Scientist: The target is S-adenosylmethionine decarboxylase proenzyme from Actinomycetes, with this sequence: MPDVGRFTGRHVLAELHGVDPELLDDPERLGELLRAAVTEAGATVLDVVAQRFAPQGATVIALLAESHASVHTYPEHGSLFADVFTCGERADPEHALRLLATSLHAASVHLSVLHRGER

The starting design is a 77-residue minibinder: SEEEQKFRIISNMLYSVGLMLLPLNEEESGKMMEKIETANMEELKEIYEEAEKIAEKYNADQHVKVYLRVIKRLLDS

Predicted complex (target, then binder):
Amino acid sequence: MPDVGRFTGRHVLAELHGVDPELLDDPERLGELLRAAVTEAGATVLDVVAQRFAPQGATVIALLAESHASVHTYPEHGSLFADVFTCGERADPEHALRLLATSLHAASVHLSVLHRGER
Amino acid sequence: SEEEQKFRIISNMLYSVGLMLLPLNEEESGKMMEKIETANMEELKEIYEEAEKIAEKYNADQHVKVYLRVIKRLLDS
């Protein structure tokens, strides 16, 4: 049945460094960039939740038909941490994170790919 | 279906919370994460409560609290 592999997916974790602190402290812009990256990578965005923190930094979570994507920022360090999990064949979480890293002009990107599967 | 989609989102986001909690306490967070792999929806609600307690006990980063808030909203929807 089509739902047999719904928990089979790719989970990619990313650390981005050397990112402009002003961009990292801009949750509206981060939401636009995250939405664009995951959409280009084949995911379907259902909703975007953004939370700004005092004195700086944000969390942005995109709820996807395929699961989720999120970013957590530390402008004081020029760093962003992200995770993207998608199920199915169409969405490509590593591609999404590399697109995001390009959009943010990150100086370095560290990716870890995890496979979580339906047994 | 929308229910399967919600279940998947909750399950995977709880796993991500577990990954963020591991540096704070590997034993408790790791045991929590093991439960996720075989959990049904009722069990995911219990795991959410466990994650919330671990996050509070070890003073988890504010980003973890945003994940938990979104998970709670999905559980309650």
């Amino acid at each position: 049945m089509p739902d047999v592999g719904r928990f089979t997916g790719r989970h990619v974790l990313a650390e981005l460094h050397g990112v402009d602190p002003e961009l990292l402290d801009d949750p509206e812009r981060l939401g636009e960039l995250l939405r664009a990256a995951v959409t280009e990578a084949g995911a379907t965005v259902l909703d975007v939740v953004a939370q700004r923190f005092a004195p700086q930094g944000a969390t942005v979570i995109a709820l996807l038909a395929e699961s989720h994507a999120s970013v957590h920022t530390y402008p004081e360090h020029g760093s962003l941490f992200a995770d993207v999990f998608t199920c199915g064949e169409r969405a490509d979480p590593e591609h999404a994170l590399r697109l995001l890293a390009t959009s943010l002009h990150a100086a370095s990107v560290h990716l870890s790919v995890l496979h979580r599967g339906e047994r | 279906s929308e229910e399967e989609q919600k279940f998947r989102i909750i399950s995977n986001m709880l796993y991500s919370v577990g990954l963020m909690l591991l540096p704070l306490n590997e034993e408790e967070s790791g045991k929590m994460m093991e439960k996720i792999e075989t959990a049904n929806m009722e069990e995911l609600k219990e795991i959410y409560e466990e994650a919330e307690k671990i996050a509070e006990k070890y003073n988890a980063d504010q980003h973890v609290k945003v994940y938990l808030r979104v998970i709670k909203r999905l559980l309650d929807s």

Where does it sit on the target?

Colleague: Binder helices 1 and 4 lie across a sheet and its neighboring loops. The target offers a hydrophobic patch around V49, I61 and L63, beside a more polar stretch containing H11, H68, S70, H72 and D83. Its F7, F85 and R116 also meet helix 1. All structures and binding effects here are computed estimates, with no experimental test behind them.

Scientist: What does Q5E in helix 1 do?

Colleague: It is expected to enhance affinity, and this candidate becomes the working design. Q5 rests against target L46 and A65, whereas glutamate keeps only A65. Elsewhere, binder I9 gains target L63, and binder E37 loses its salt bridge to target R119. The new negative charge has no evident partner, so the contacts leave the gain unexplained.

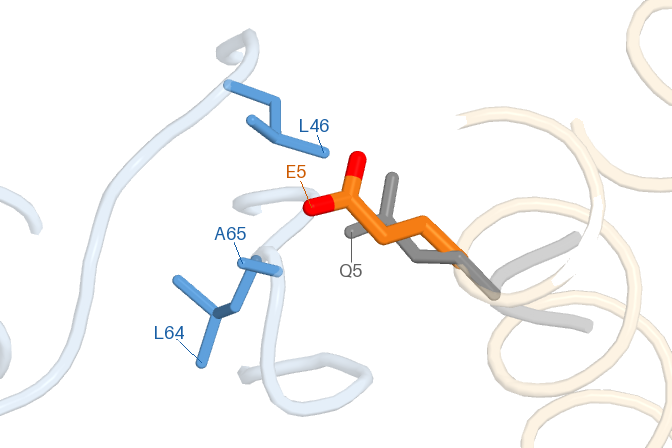
Q5E is shown with target L46, L64 and A65, with the old side chain gray, the new one orange and target residues blue. Each close-up shows one of several predicted models, with close polar atoms joined by dashes; only those that persist from model to model count as bonds in the text.

Scientist: How about S11M, further along that helix?

Colleague: Predicted affinity increases, so the mutation is kept. Serine only grazes target F7, while methionine lies against both R6 and F7. Binder E5 also picks up target L46, though binder N12 loses its hydrogen bond to target S67. A longer, nonpolar side chain probably covers loop surface that serine can hardly reach.

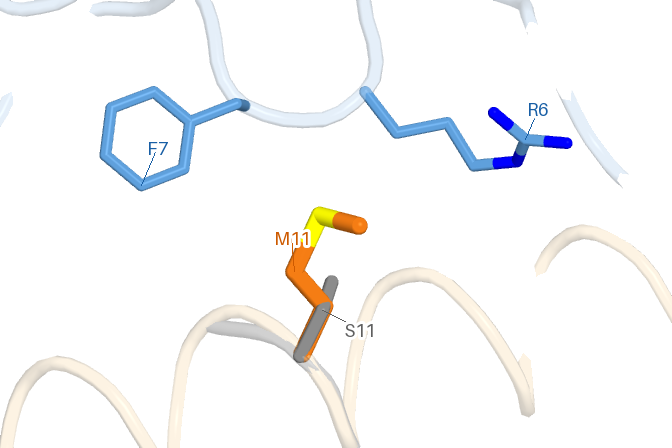
S11M is shown beside target R6 and F7.

Scientist: And M13T, also in helix 1?

Colleague: The calculation disfavors it, and M13 stays. Methionine reaches target I61 and H68, but threonine just brushes H68. Binder Y67 also loses its hydrogen bond to target D83, although new ones form to target S67. The short, branched threonine likely leaves space unfilled, and it is generally less comfortable in a helix.

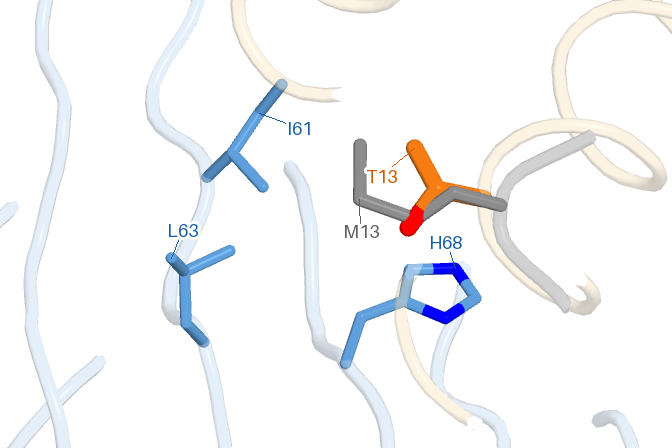
M13T is shown with target I61, L63 and H68.

Scientist: What happens with F7H in the binder's first helix?

Colleague: It is expected to reduce affinity, so phenylalanine remains. Both rings lean on target R6, and histidine adds a hydrogen bond to it, while binder E5 loses target L46. An extra hydrogen bond need not help, since polar groups give up water to form one. That cost may contribute here.

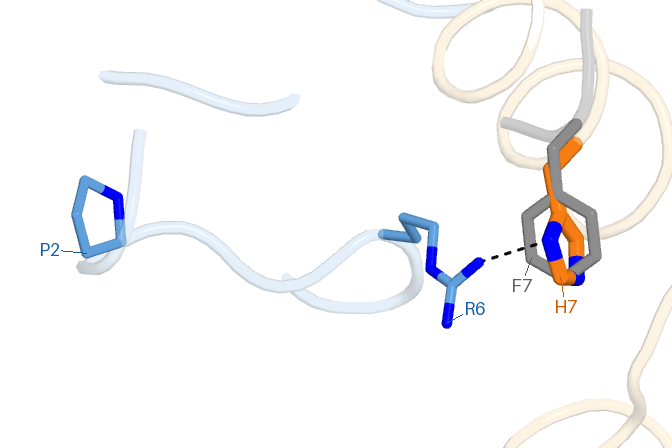
Binder F7H is shown near target P2 and R6.

Scientist: What about T38N, in a binder loop?

Colleague: Predicted affinity is essentially unchanged, and the working design keeps threonine. Neither residue makes a lasting contact with the target, which fits a neutral exchange of small polar side chains.

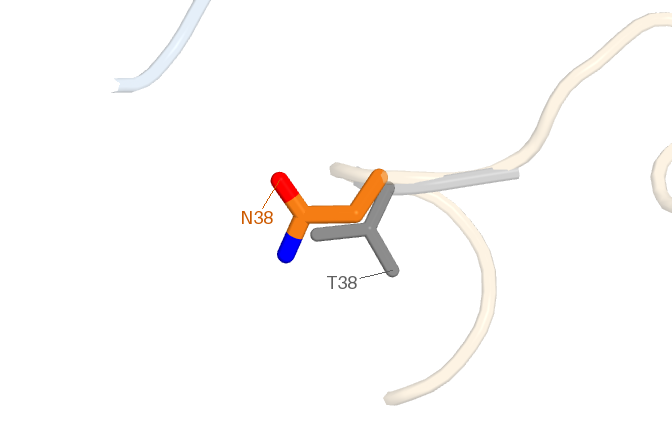
T38N is shown with no target residue close enough to draw.

Scientist: How does L19E in helix 1 fare?

Colleague: Predicted affinity decreases sharply, and leucine is retained. It lightly touches target H11 and L114, and glutamate keeps only the faint H11 contact. That small difference hardly explains so large a penalty. One possibility is that the carboxylate is partly shielded from water without a compensating partner, which can be costly even at an interface's edge.

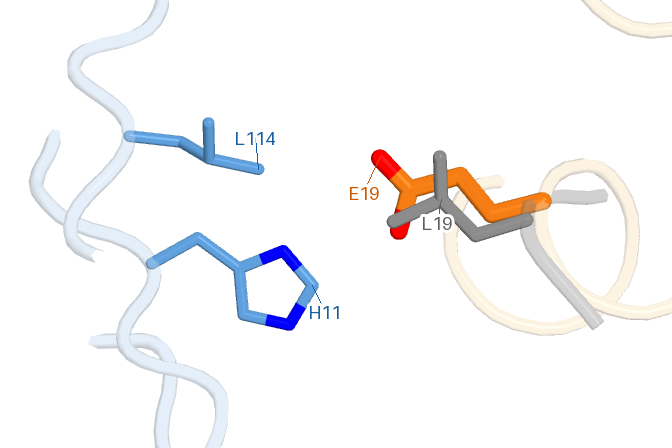
L19E is shown alongside target H11 and L114.

Scientist: And Y15Q, a turn earlier?

Colleague: It is strongly disfavored by the calculation, so Y15 stays. Tyrosine lies against target F7 and R116, whereas glutamine merely skims F85 and R116. Among other shifts, binder N12 trades its hydrogen bond with target R116 for one with S67. A broad ring can cover both an aromatic neighbor and arginine's flat face, and glutamine probably cannot replace that surface.

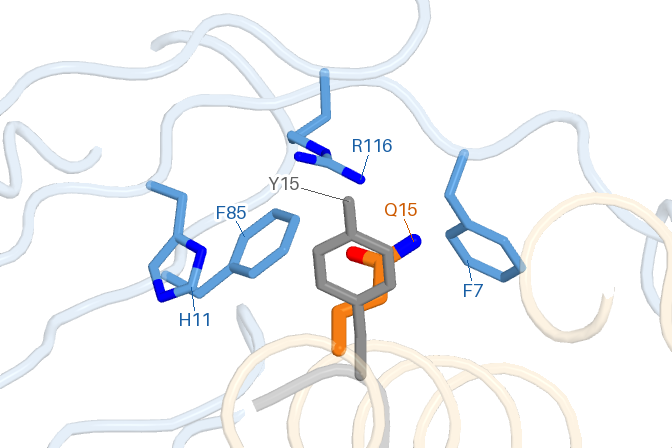
Y15Q is shown among target F7, H11, F85 and R116.

Scientist: Suppose a candidate combines F7V, S16G, N40E and Y67N.

Colleague: Together they are expected to reduce affinity, and none is kept. In helix 1, V7 still meets target R6, but G16 loses serine's hydrogen bonds to target H68 and D83. Loop residue E40 gains a salt bridge to target R6. In helix 4, Y67 nestles against target I61, S70 and H72 and hydrogen bonds to S70 and D83; asparagine offers only hydrogen bonds to S70 and H72. Lost packing or glycine's flexibility could outweigh the gains, but no single mutation can be blamed.

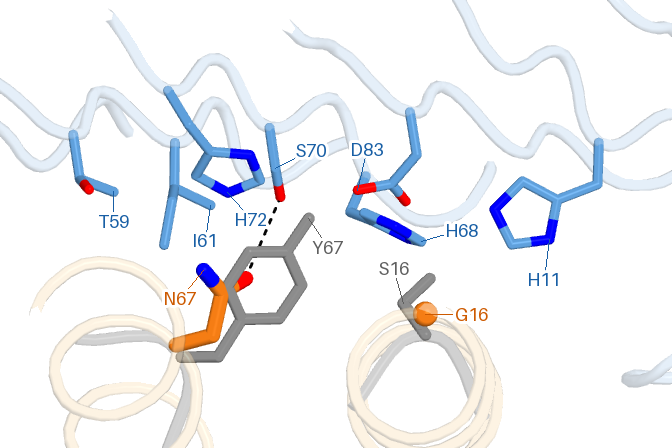
Y67N and S16G are shown with target H11, T59, I61, H68, S70, H72 and D83.

Scientist: What of M13H, Y15V, E37V and H63Y together?

Colleague: Predicted affinity decreases greatly, and the set is dropped. In the working design, M13 meets target I61 and H68, Y15 meets target F7 and R116, loop residue E37 touches target F7, and H63 in helix 4 sits against target H72. This candidate cannot be placed reliably, so its new contacts are unknown. The result fits the earlier sensitivity of binder positions 13 and 15 without isolating either.

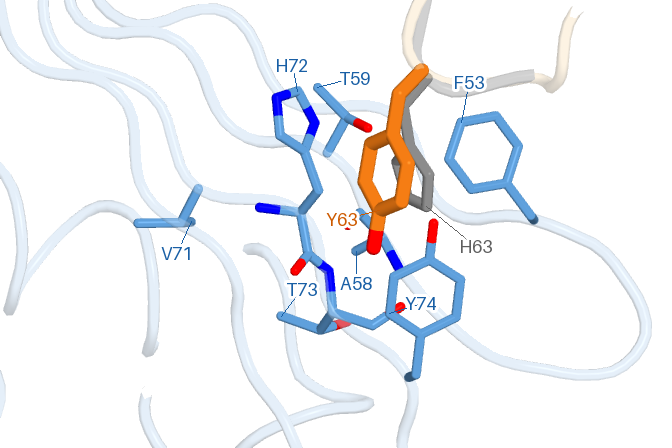
H63Y is overlaid on the earlier design's pose, with target F53, A58, T59, V71, H72, T73 and Y74.

Scientist: How about M41L in helix 3?

Colleague: The calculation is indifferent to it, so M41 remains. Both side chains are hydrophobic, and neither consistently reaches the target.

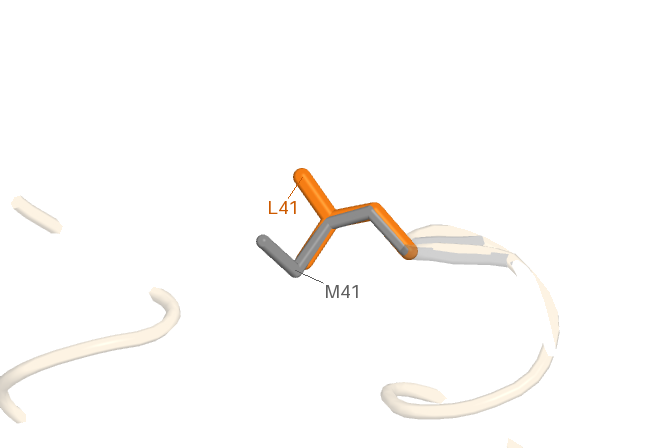
M41L is shown without target residues, as none lies near enough.

Scientist: What does V66A do in helix 4?

Colleague: Expected affinity stays about level, and valine is kept. Alanine still contacts target Q51, F53 and T59, which may be why the smaller side chain is tolerated. Changes elsewhere run both ways: binder M13 gains target L63, for instance, while binder V70 loses it.

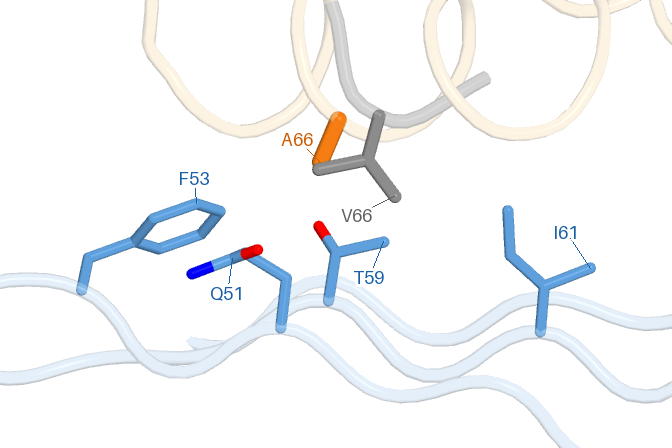
V66A is shown with target Q51, F53, T59 and I61.

Scientist: And M20Y in helix 1?

Colleague: Predicted affinity hardly moves, so the mutation is not adopted. Methionine has no persistent target contact in this design, and tyrosine only grazes target S70 and D83. The ring apparently adds little useful surface.

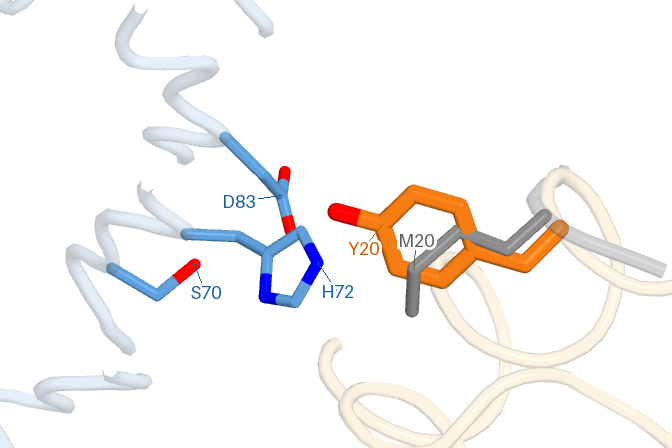
M20Y is shown near target S70, H72 and D83.

Scientist: What happens with M13E, Y15R, S16T and V70L combined?

Colleague: They are expected to reduce affinity substantially, and the working design stands. The mutations alter the helix 1 residues that engage target I61, H68, F7, R116 and D83, plus helix 4's contact with target V49 and L63. No dependable bound arrangement emerges. Glutamate beside hydrophobic target I61 and arginine beside positive target R116 are plausible liabilities, though that is only chemical inference.

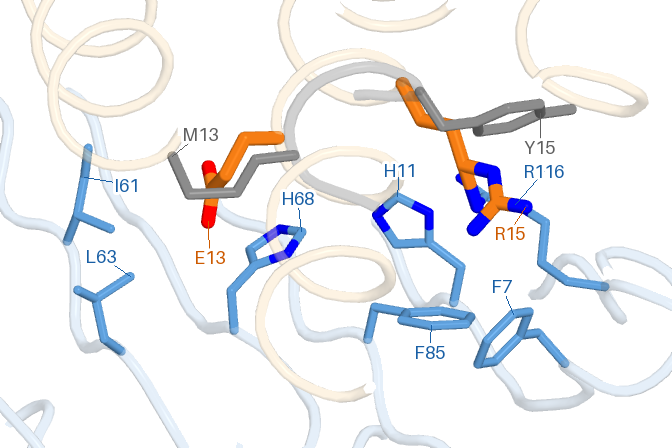
Y15R and M13E are shown with target F7, H11, I61, L63, H68, F85 and R116.

Scientist: How does M20I compare with the working design?

Colleague: It is neither favored nor disfavored by the calculation, and M20 stays. Like methionine, isoleucine finds no regular partner on the target, so this helix 1 position seems to tolerate several bulky shapes.

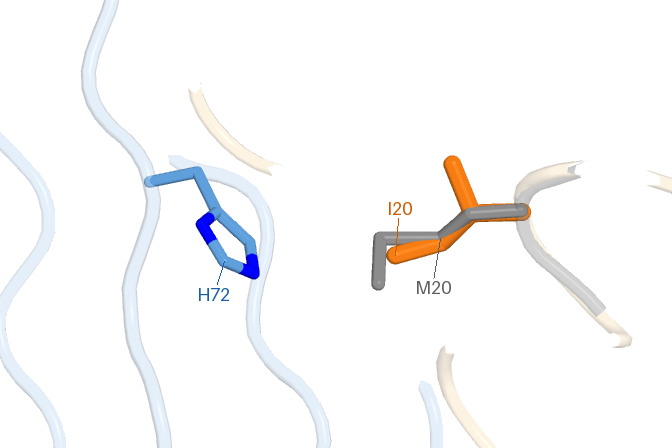
M20I is shown beside target H72.

Scientist: What about N12G, S29G, T38N and Y67M together?

Colleague: Predicted affinity increases, and all four enter the working design. In helix 1, N12 hydrogen bonds to target R116 and the R6 backbone and rests on F85; glycine only brushes target S67, H68 and F85. Meanwhile, binder M11 and Y15 gain target F85, and the backbone of binder R8 hydrogen bonds to target S67. Removing the side chain may let the helix settle closer.

In helix 4, M67 preserves tyrosine's packing with target I61, S70 and H72 without its hydrogen bonds. Position 29 in helix 2 remains out of steady contact, and loop residue N38, neutral alone earlier, now skims target V4 and G5. There are other losses, including the bond from binder S16 to target H68, and the gain can be credited only to the combination.

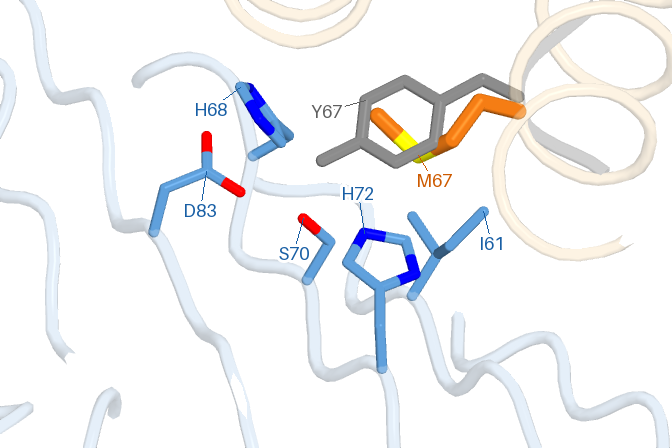
Y67M is shown among target I61, H68, S70, H72 and D83.

Scientist: And R69M in helix 4?

Colleague: Expected affinity is much the same, so arginine stays. Its hydrogen bond to target Q51 disappears, and methionine makes no stable replacement contact. Binder S16 gains hydrogen bonds to target H11 and H68, which may compensate, or the Q51 bond may simply be worth little.

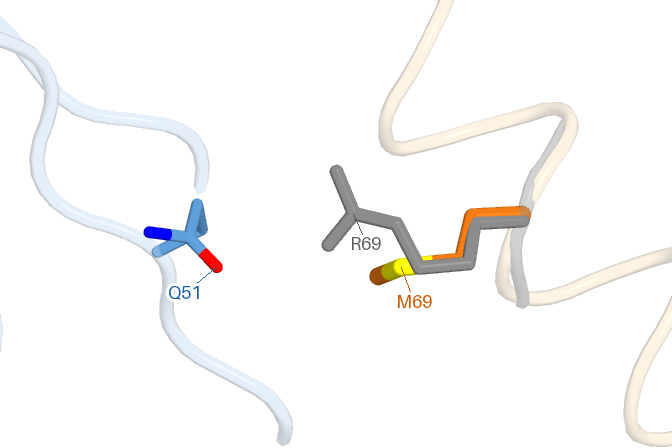
R69M is shown with target Q51.

Scientist: What does V66L do in the same helix?

Colleague: Predicted affinity holds steady, and valine remains. Leucine keeps target Q51, F53 and T59 and adds I61, while binder Q62 gains a hydrogen bond to the backbone of target A54. Considering alanine too, this position seems fairly insensitive to the size of its nonpolar side chain.

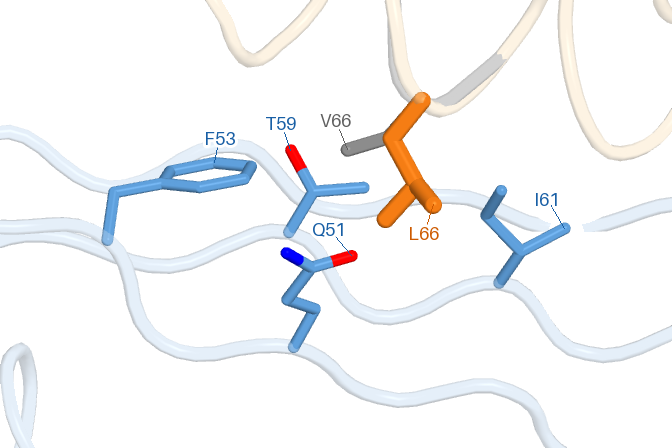
V66L is shown against target Q51, F53, T59 and I61.

Scientist: Which design comes out best overall?

Colleague: The one carrying Q5E, S11M, N12G, S29G, T38N and Y67M. It is strongly favored over the start by the calculation, and its interface is modeled with confidence. Its sequence is: SEEEEKFRIIMGMLYSVGLMLLPLNEEEGGKMMEKIENANMEELKEIYEEAEKIAEKYNADQHVKVMLRVIKRLLDS

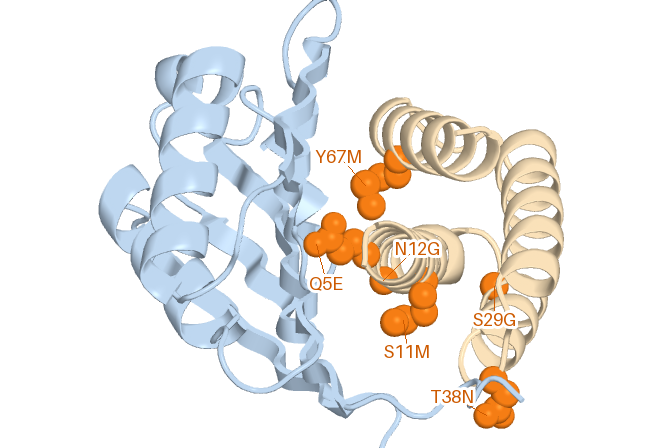
The final complex is shown with the target pale blue, the binder pale orange and side chains that differ from the start as orange spheres.

Scientist: So what does this target want from a binder?

Colleague: The predictions favor two helices presenting substantial nonpolar surface. On helix 1, the clearest preferences are methionine at 11 against target F7 and F85, a long hydrophobic side chain at 13 against target I61 and H68, and an aromatic ring at 15 against target F85 and R116. Binder E5, F7 and L19 are also preferred to their alternatives. Binder R8 and S16 supply hydrogen bonds to the target's A65 backbone and D83, respectively, though neither is assessed alone.

On helix 4, H63 sits among target F53, H72 and Y74, while M67 and V70 cover target I61. Binder M67 and G12 are favored as part of a combination, and positions 20 and 66 tolerate some variety.

The predictions argue against a negative charge at binder position 19, smaller polar residues at 13 or 15, and histidine at 7. They favor preserving helix 1's hydrophobic packing over adding hydrogen bonds for their own sake.